# Exploring the interface of a minibinder for eL22

The target was large ribosomal subunit protein eL22 from Sar.

Target sequence: MGKQTVFKKGGKTQKKIALKYTINCKLPIEDNVIVLNDFENFLKQRIKVDGKAGNLGSSVTVSKDSQSVVVQSSIPFSKRYLKYLSKKYLKKQELKEYLRVVATGKNNYELRYFNIQNDEAAE

Starting binder sequence: GVRRFERELRRLEMLLFLMEANARNPKLSKYRRQMVRYLIRIVRERIIEVKAELKAAKAKEAAQNHQ

Modelled complex:
């Protein structure tokens, strides 16, 4: 029943919502502790639209791009909500003690290891 | 190269150590402990792969340095 609105800073007209978030999962995929398709499916099942999970309709899409999950939305969908769901996935997979969800840009997250992530920055 | 594989091995060995400690956590249900044990098996297999790559990389360096 809520209305969906997006206000752009400095814009004079309201625009339709077009959000795109990514979650880079390179390290845990390379270590075989995460299967990207499983994470994609978890998000498809857990994202709520109009208070109901499991049916995204045309409002939200979850897809894969290389070693990342991509979430696109035409309805209000916060980056924080995506972080929350990603943390729930890590807990479900018993990986919460080893991996964290780190913001790496305005619309980007990355799964990084606690206490060992600096070894992979060499690239 | 040797340095890359050494870094990767250190990461995996730390991860394995933490997972083995977690598997001993008395708060885990039987199902959740089984999930951690599965992860441990996966990481151990990955460590075996990386150790083989490291051994090959060291042999290549030694051959290149031999006079």
């Amino acid at each position: 029943m809520g209305k969906q609105t997006v206000f752009k800073k400095g814009g004079k007209t309201q625009k339709k919502i077009a959000l795109k978030y990514t979650i880079n999962c390179k390290l845990p995929i390379e270590d075989n502790v995460i299967v990207l398709n499983d994470f994609e499916n978890f998000l498809k099942q857990r994202i709520k639209v109009d208070g109901k999970a499991g049916n995204l309709g045309s409002s939200v899409t979850v897809s894969k791009d290389s070693q990342s999950v991509v979430v696109q939305s035409s309805i209000p969908f916060s980056k924080r909500y995506l972080k929350y769901l990603s943390k729930k996935y890590l807990k479900k997979q018993e990986l919460k003690e080893y991996l964290r969800v780190v913001a790496t840009g305005k619309n980007n997250y990355e799964l990084r290891y606690f206490n060992i992530q600096n070894d992979e920055a060499a690239e | 190269g040797v340095r890359r594989f050494e870094r990767e091995l250190r990461r995996l060995e730390m991860l394995l150590f933490l997972m083995e400690a977690n598997a001993r956590n008395p708060k885990l249900s039987k199902y959740r402990r089984q999930m951690v044990r599965y992860l441990i098996r996966i990481v151990r297999e990955r460590i075996i792969e990386v150790k083989a790559e490291l051994k090959a990389a060291k042999a290549k360096e030694a051959a290149q340095n031999h006079q």

All structures and binding outcomes here were computed predictions, and none was measured.

## Around binder positions 12, 31 and 39

The first trial, L12T+Y31R, was inferior by the score to the starting design, which remained the incumbent. On the binder's first helix, L12 had rested against target D31, while Y31, on the second helix, had no consistent partner. The variant could not be placed reliably, so we had no new contacts to inspect.

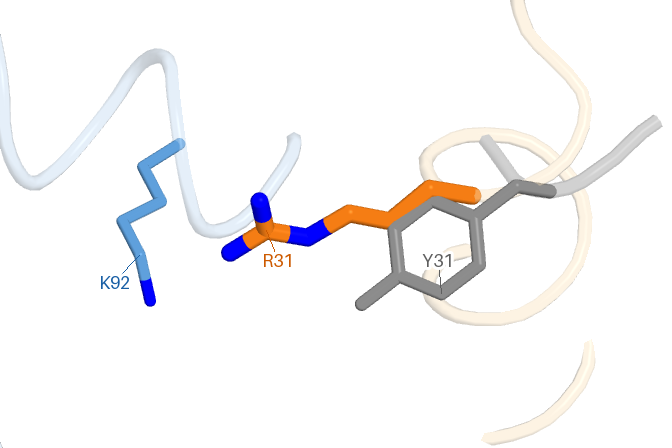
Y31R is overlaid on the earlier design's pose near target K92, with the old side chain gray, the new one orange and the target residue blue. Dashes in these pictures mark polar contacts in a single prediction; the discussion ignores those that don't recur across predictions.

Y31R alone was superior by the score and became the incumbent. Neither side chain held a steady contact there, and binder R11 lost its packing against target I116, so the contacts did not explain the gain. The comparison did point to L12T as the harmful half of the previous pair, perhaps because threonine was too short to cover target D31.

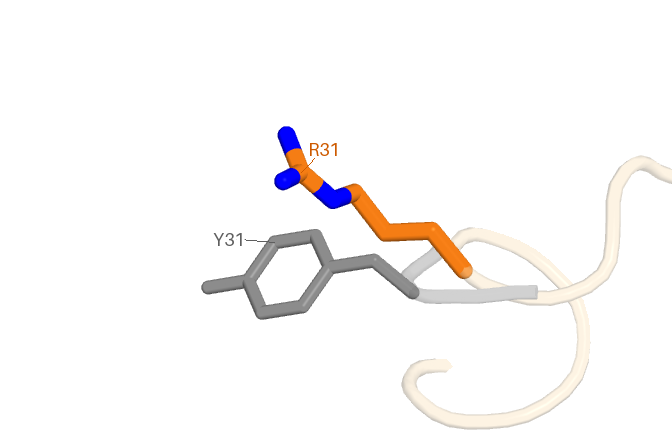
Y31R is shown with no target residue near enough to draw.

Next came L39F, which was far inferior by the score. Leucine had nestled against target E94 and L95, whereas the phenylalanine variant found no dependable binding position. A rigid, wholly nonpolar ring may have fitted poorly against this partly polar loop.

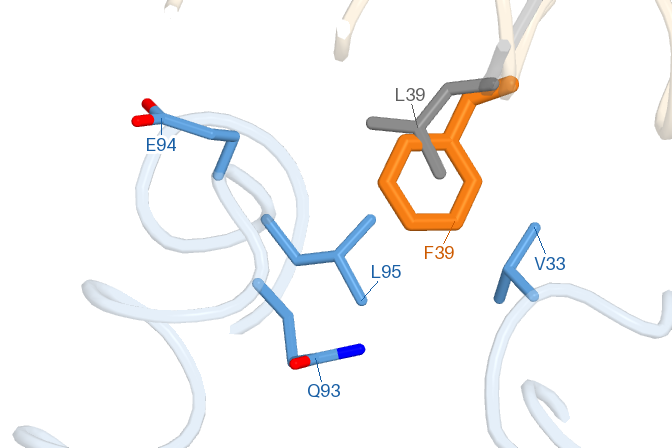
L39F is shown beside target V33, Q93, E94 and L95.

## Around target D31, Y113 and I116

R10F+R11M+M14Q+R32L also proved far inferior to the incumbent. The binder's R10, R11 and R32 had formed salt bridges with target D119, D31 and E94, respectively, and its M14 had leaned on target I116. No convincing complex emerged. Removing so much positive charge opposite an acidic surface was a plausible cause, though no single replacement could be blamed.

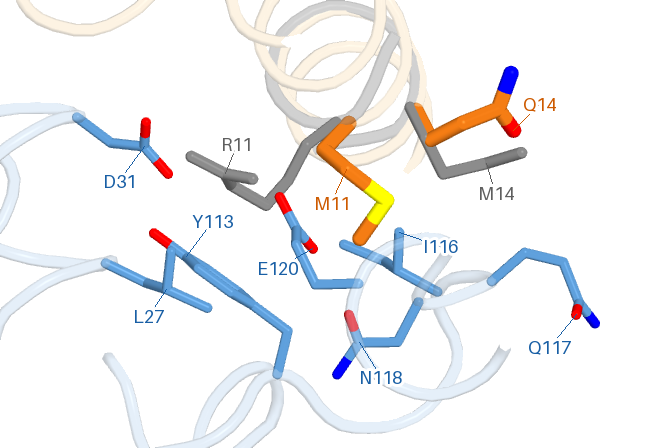
R11M+M14Q is overlaid on the earlier pose among target L27, D31, Y113, I116, Q117, N118 and E120.

By the score, M14F+I42T was inferior by a wide margin. Binder M14 had touched target I116, and binder I42 had touched target N32, but the variant's placement was uncertain. Trading flexible methionine for a ring, shortening isoleucine to a polar residue, or both could have spoiled the fit.

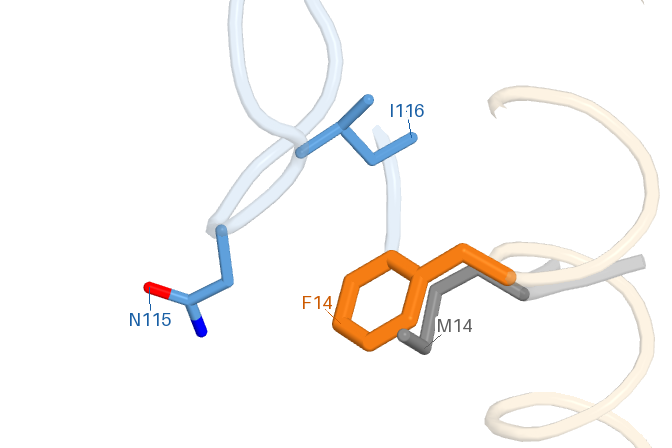
M14F is shown with target N115 and I116.

The pair R11K+I42A was likewise far inferior. Binder R11 had both paired with target D31 and lain against target Y113; the new design gave no trustworthy arrangement. Lysine kept the charge but lacked arginine's broad, flat tip, and alanine probably could not reach target N32. Either loss might have mattered.

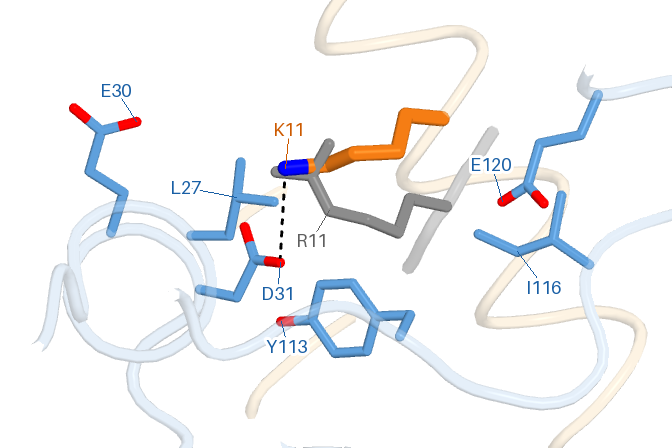
R11K is shown among target L27, E30, D31, Y113, I116 and E120.

With L15W+R32N, the design was far inferior by the score. Binder L15 had fitted against target Y98, Y113 and I116, and binder R32 had paired with target E94. Tryptophan may have crowded that patch, and asparagine offered no charge, but without a reliable model of the complex both explanations remained guesses.

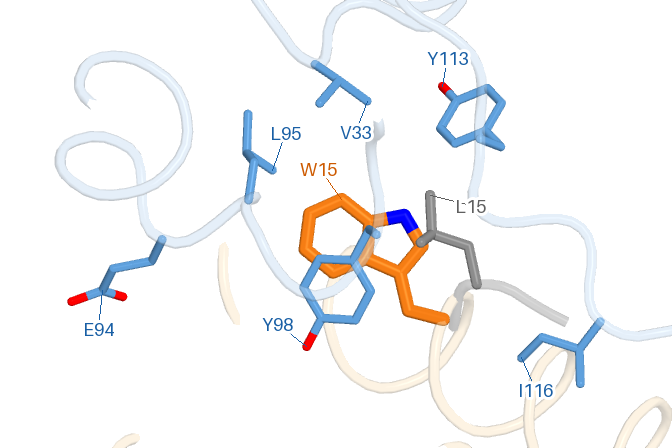
L15W is shown with target V33, E94, L95, Y98, Y113 and I116.

## From target Y98 to E30

N22D+M35A was superior by the score, and both replacements were carried forward. Binder N22 had hydrogen-bonded to target E97 and Y98, while D22 kept only the bond to Y98. Binder M35 had touched target Q93 and E94, while A35 kept only E94. Elsewhere, binder R11 regained target I116. Trimming the contacts may have let the helices settle differently, although the individual contributions were not separable.

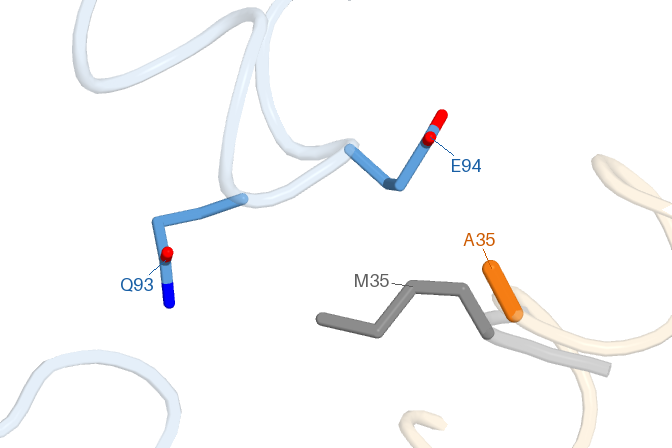
M35A is shown beside target Q93 and E94.

Against this new incumbent, M19V+D22V was far inferior. Both original residues had engaged target Y98, methionine through packing and aspartate through a hydrogen bond, and the variant could not be docked with confidence. Valine, being short, unable to make that bond and a poor helix former, may have weakened both the contacts and the helix beneath them.

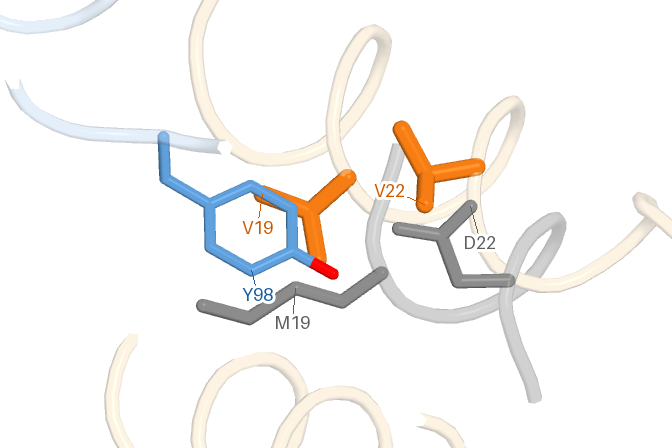
M19V+D22V is shown with target Y98.

E8H+L18Q came out superior by the score and took over as the incumbent. Binder E8 had placed a negative charge near target E30 and D31. Histidine instead lay against E30 and hydrogen-bonded to D31. Meanwhile, binder position 18 switched from target Y98 to I116, and binder D22 added packing against Y98. Relief of charge repulsion was an attractive explanation, but the glutamine could also have contributed.

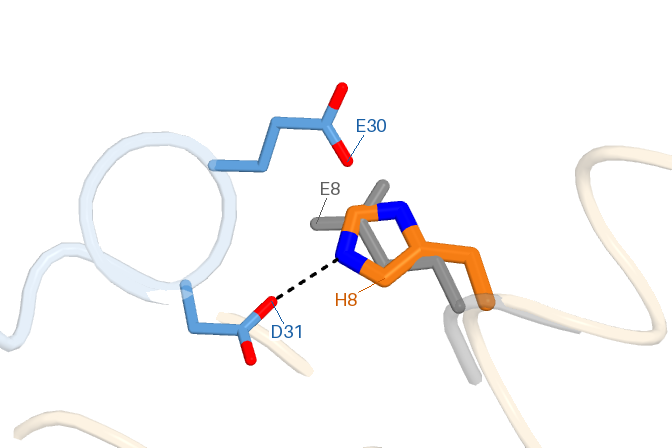
E8H is shown beside target E30 and D31.

The score rated R4Y+R11Y+L15Y+R46F far inferior. Binder R4 had no regular partner, but R11 had formed salt bridges with target E30 and D31. Binder R46 had hydrogen-bonded to the backbone of target E30, and binder L15 had met target Y98 and Y113. The variant had no clear binding position, possibly because bulky rings could neither replace those polar interactions nor fit the available space.

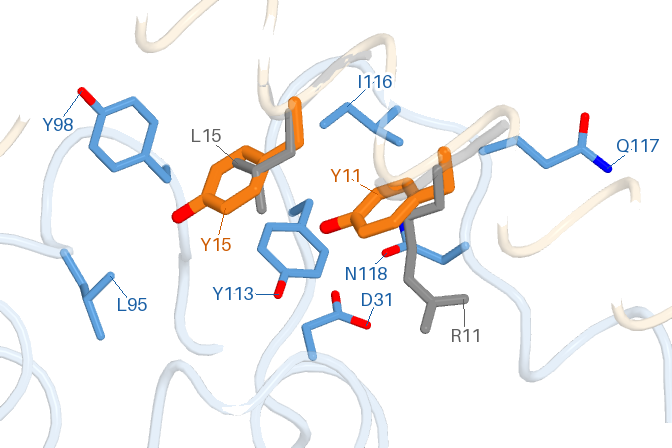
R11Y+L15Y is overlaid on the earlier pose near target D31, L95, Y98, Y113 and I116.

## Beside target Q93, E94 and L95

L39Y was about level with the incumbent by the score and was not adopted. Where leucine had met target E94 and L95, tyrosine touched V33, Q93 and L95 and hydrogen-bonded to the Q93 backbone. Binder V36 also reached target Y98. In exchange, binder D22 lost its packing on Y98, and binder R32 lost its packing and backbone hydrogen bond with target E94. These changes may have cancelled out. The hydroxyl might explain why tyrosine was tolerated when phenylalanine was not, although the two were tried in different incumbents.

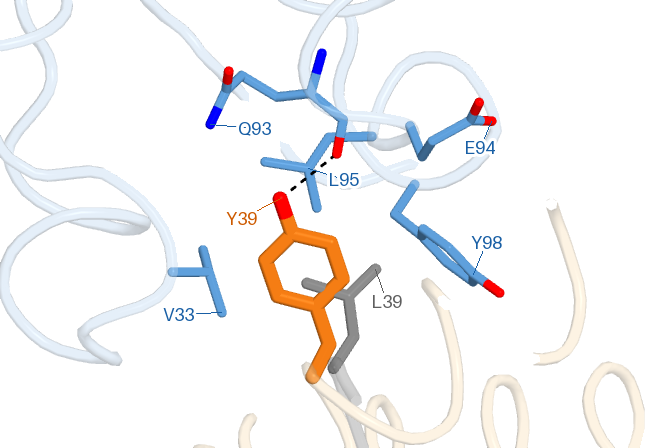
L39Y is shown with target V33, Q93, E94, L95 and Y98.

L39A, at the same position, was far inferior by the score. Alanine retained neither of leucine's contacts with target E94 and L95, and the salt bridge from binder R32 to E94 disappeared as well. This position apparently needed enough reach to meet the target loop and support the neighboring interaction.

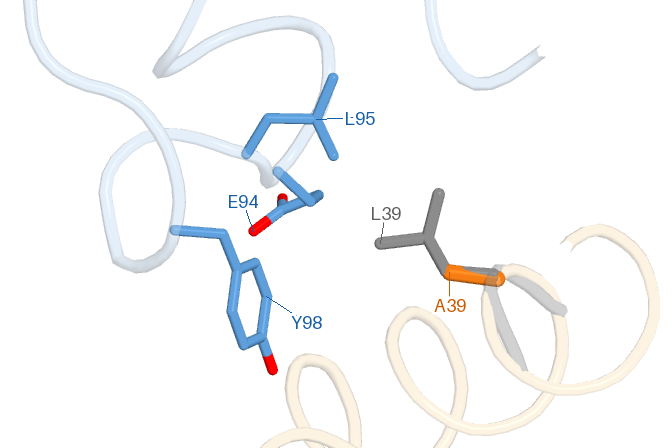
L39A is shown near target E94, L95 and Y98.

## Along the binder's first helix

R7H+R11K turned out far inferior to the incumbent. Binder R7 had only grazed target D119, and histidine found no lasting partner. Binder R11 had made salt bridges with target E30 and D31 and rested on Y113 and I116, whereas lysine merely brushed target L27. Binder H8 shifted its packing from target E30 to L27, and binder R46 gained a salt bridge with target D31. The losses suggested that charge alone was insufficient at position 11, though R11K was never tried by itself.

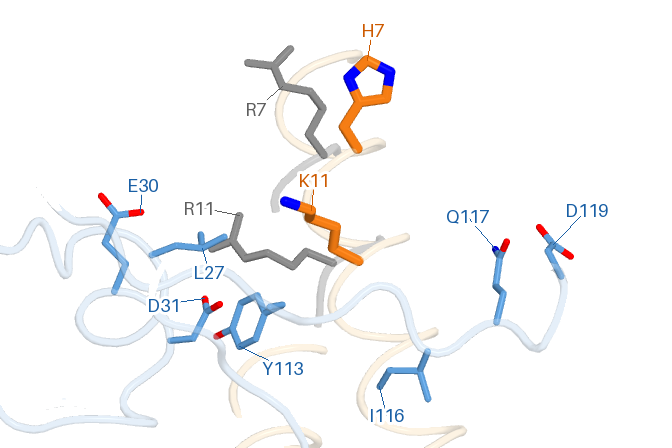
R7H+R11K is shown among target L27, E30, D31, Y113, I116, Q117 and D119.

For L12K+D22T, the result was again far inferior by the score. Binder L12 had covered target D31, and binder D22 had bonded to and pressed against target Y98. Lysine near an aspartate might have seemed promising, yet no credible complex was predicted. The loss of leucine's shape, the change opposite Y98, or both may have been responsible.

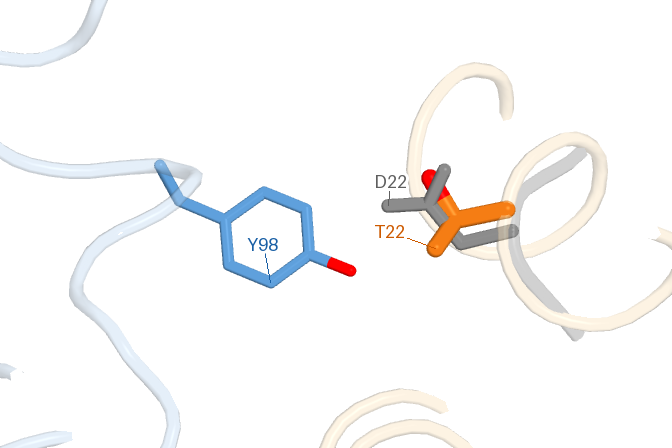
D22T is overlaid on the earlier pose beside target Y98.

## Around target E94, E97 and Y98

M19F+R32K+L39Y+I40V was superior by the score and became the incumbent. Binder F19 preserved methionine's contact with target Y98. Binder K32 gave up arginine's packing and backbone hydrogen bond at target E94, but formed salt bridges with both E94 and E97. Binder Y39 traded leucine's contact with target E94 for V33, kept L95 and bonded to the Q93 backbone, while position 40 still had no steady partner. Binder L15 gained target D31 and lost Y98, and binder R11 lost target I116. Since L39Y alone had changed little, the gain presumably involved the other replacements, with or without its help.

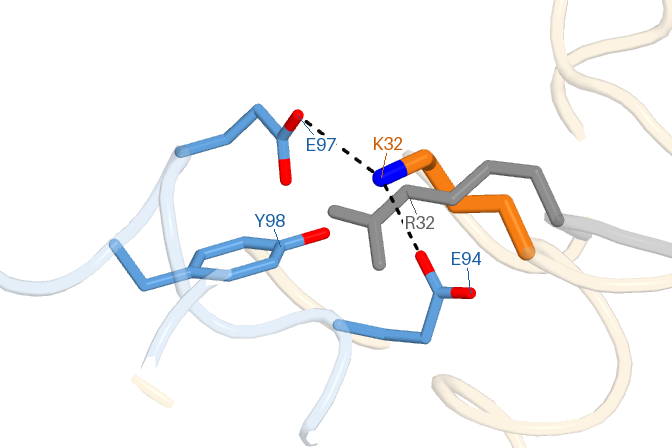
R32K is shown with target E94, E97 and Y98.

## The interface as a whole

That design was the best overall, far superior to the start by the score and with a confidently predicted interface. It carried E8H+L18Q+M19F+N22D+Y31R+R32K+M35A+L39Y+I40V.

Final binder sequence: GVRRFERHLRRLEMLLFQFEADARNPKLSKRKRQAVRYYVRIVRERIIEVKAELKAAKAKEAAQNHQ

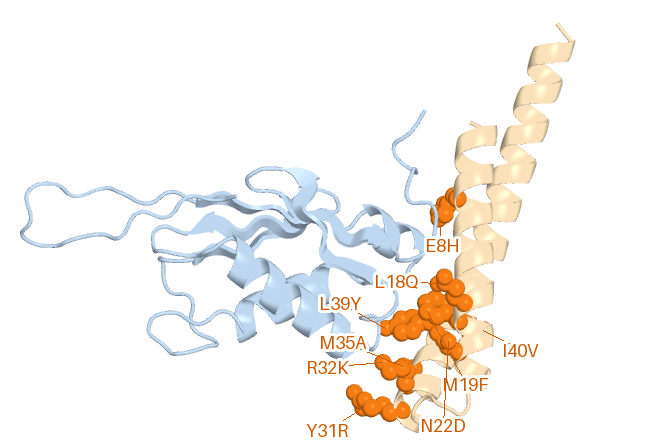
The whole final complex is shown with the target pale blue, the binder pale orange and the side chains that differ from the start as orange spheres.

So what did this target want? The predictions favored a binder that complemented its acidic patches and fitted closely between them. Opposite target E30 and D31, that meant arginine at binder positions 11 and 46, leucine at 12, and a hydrogen-bonding histidine rather than an acid at 8. Opposite target E94 and E97, it meant positive charge at binder position 32, joined by R31, which paired with E94 in the final model.

Between those patches, the favored design set its medium-sized M14, L15 and Q18 against target I116, with L15 also meeting Y113. Target Y98 was served by a sizeable nonpolar side chain at binder position 19 and a hydrogen-bonding one at 22. Binder position 39 suited leucine or tyrosine against target L95, and binder I42 stayed against target N32.

The predictions argued against alanine or phenylalanine at binder position 39 and threonine at 12. They also disfavored every combination that replaced binder R11, removed the charge at 32, shortened I42 or put an aromatic ring at 14 or 15, although those warnings came from grouped replacements and were less certain for any one position.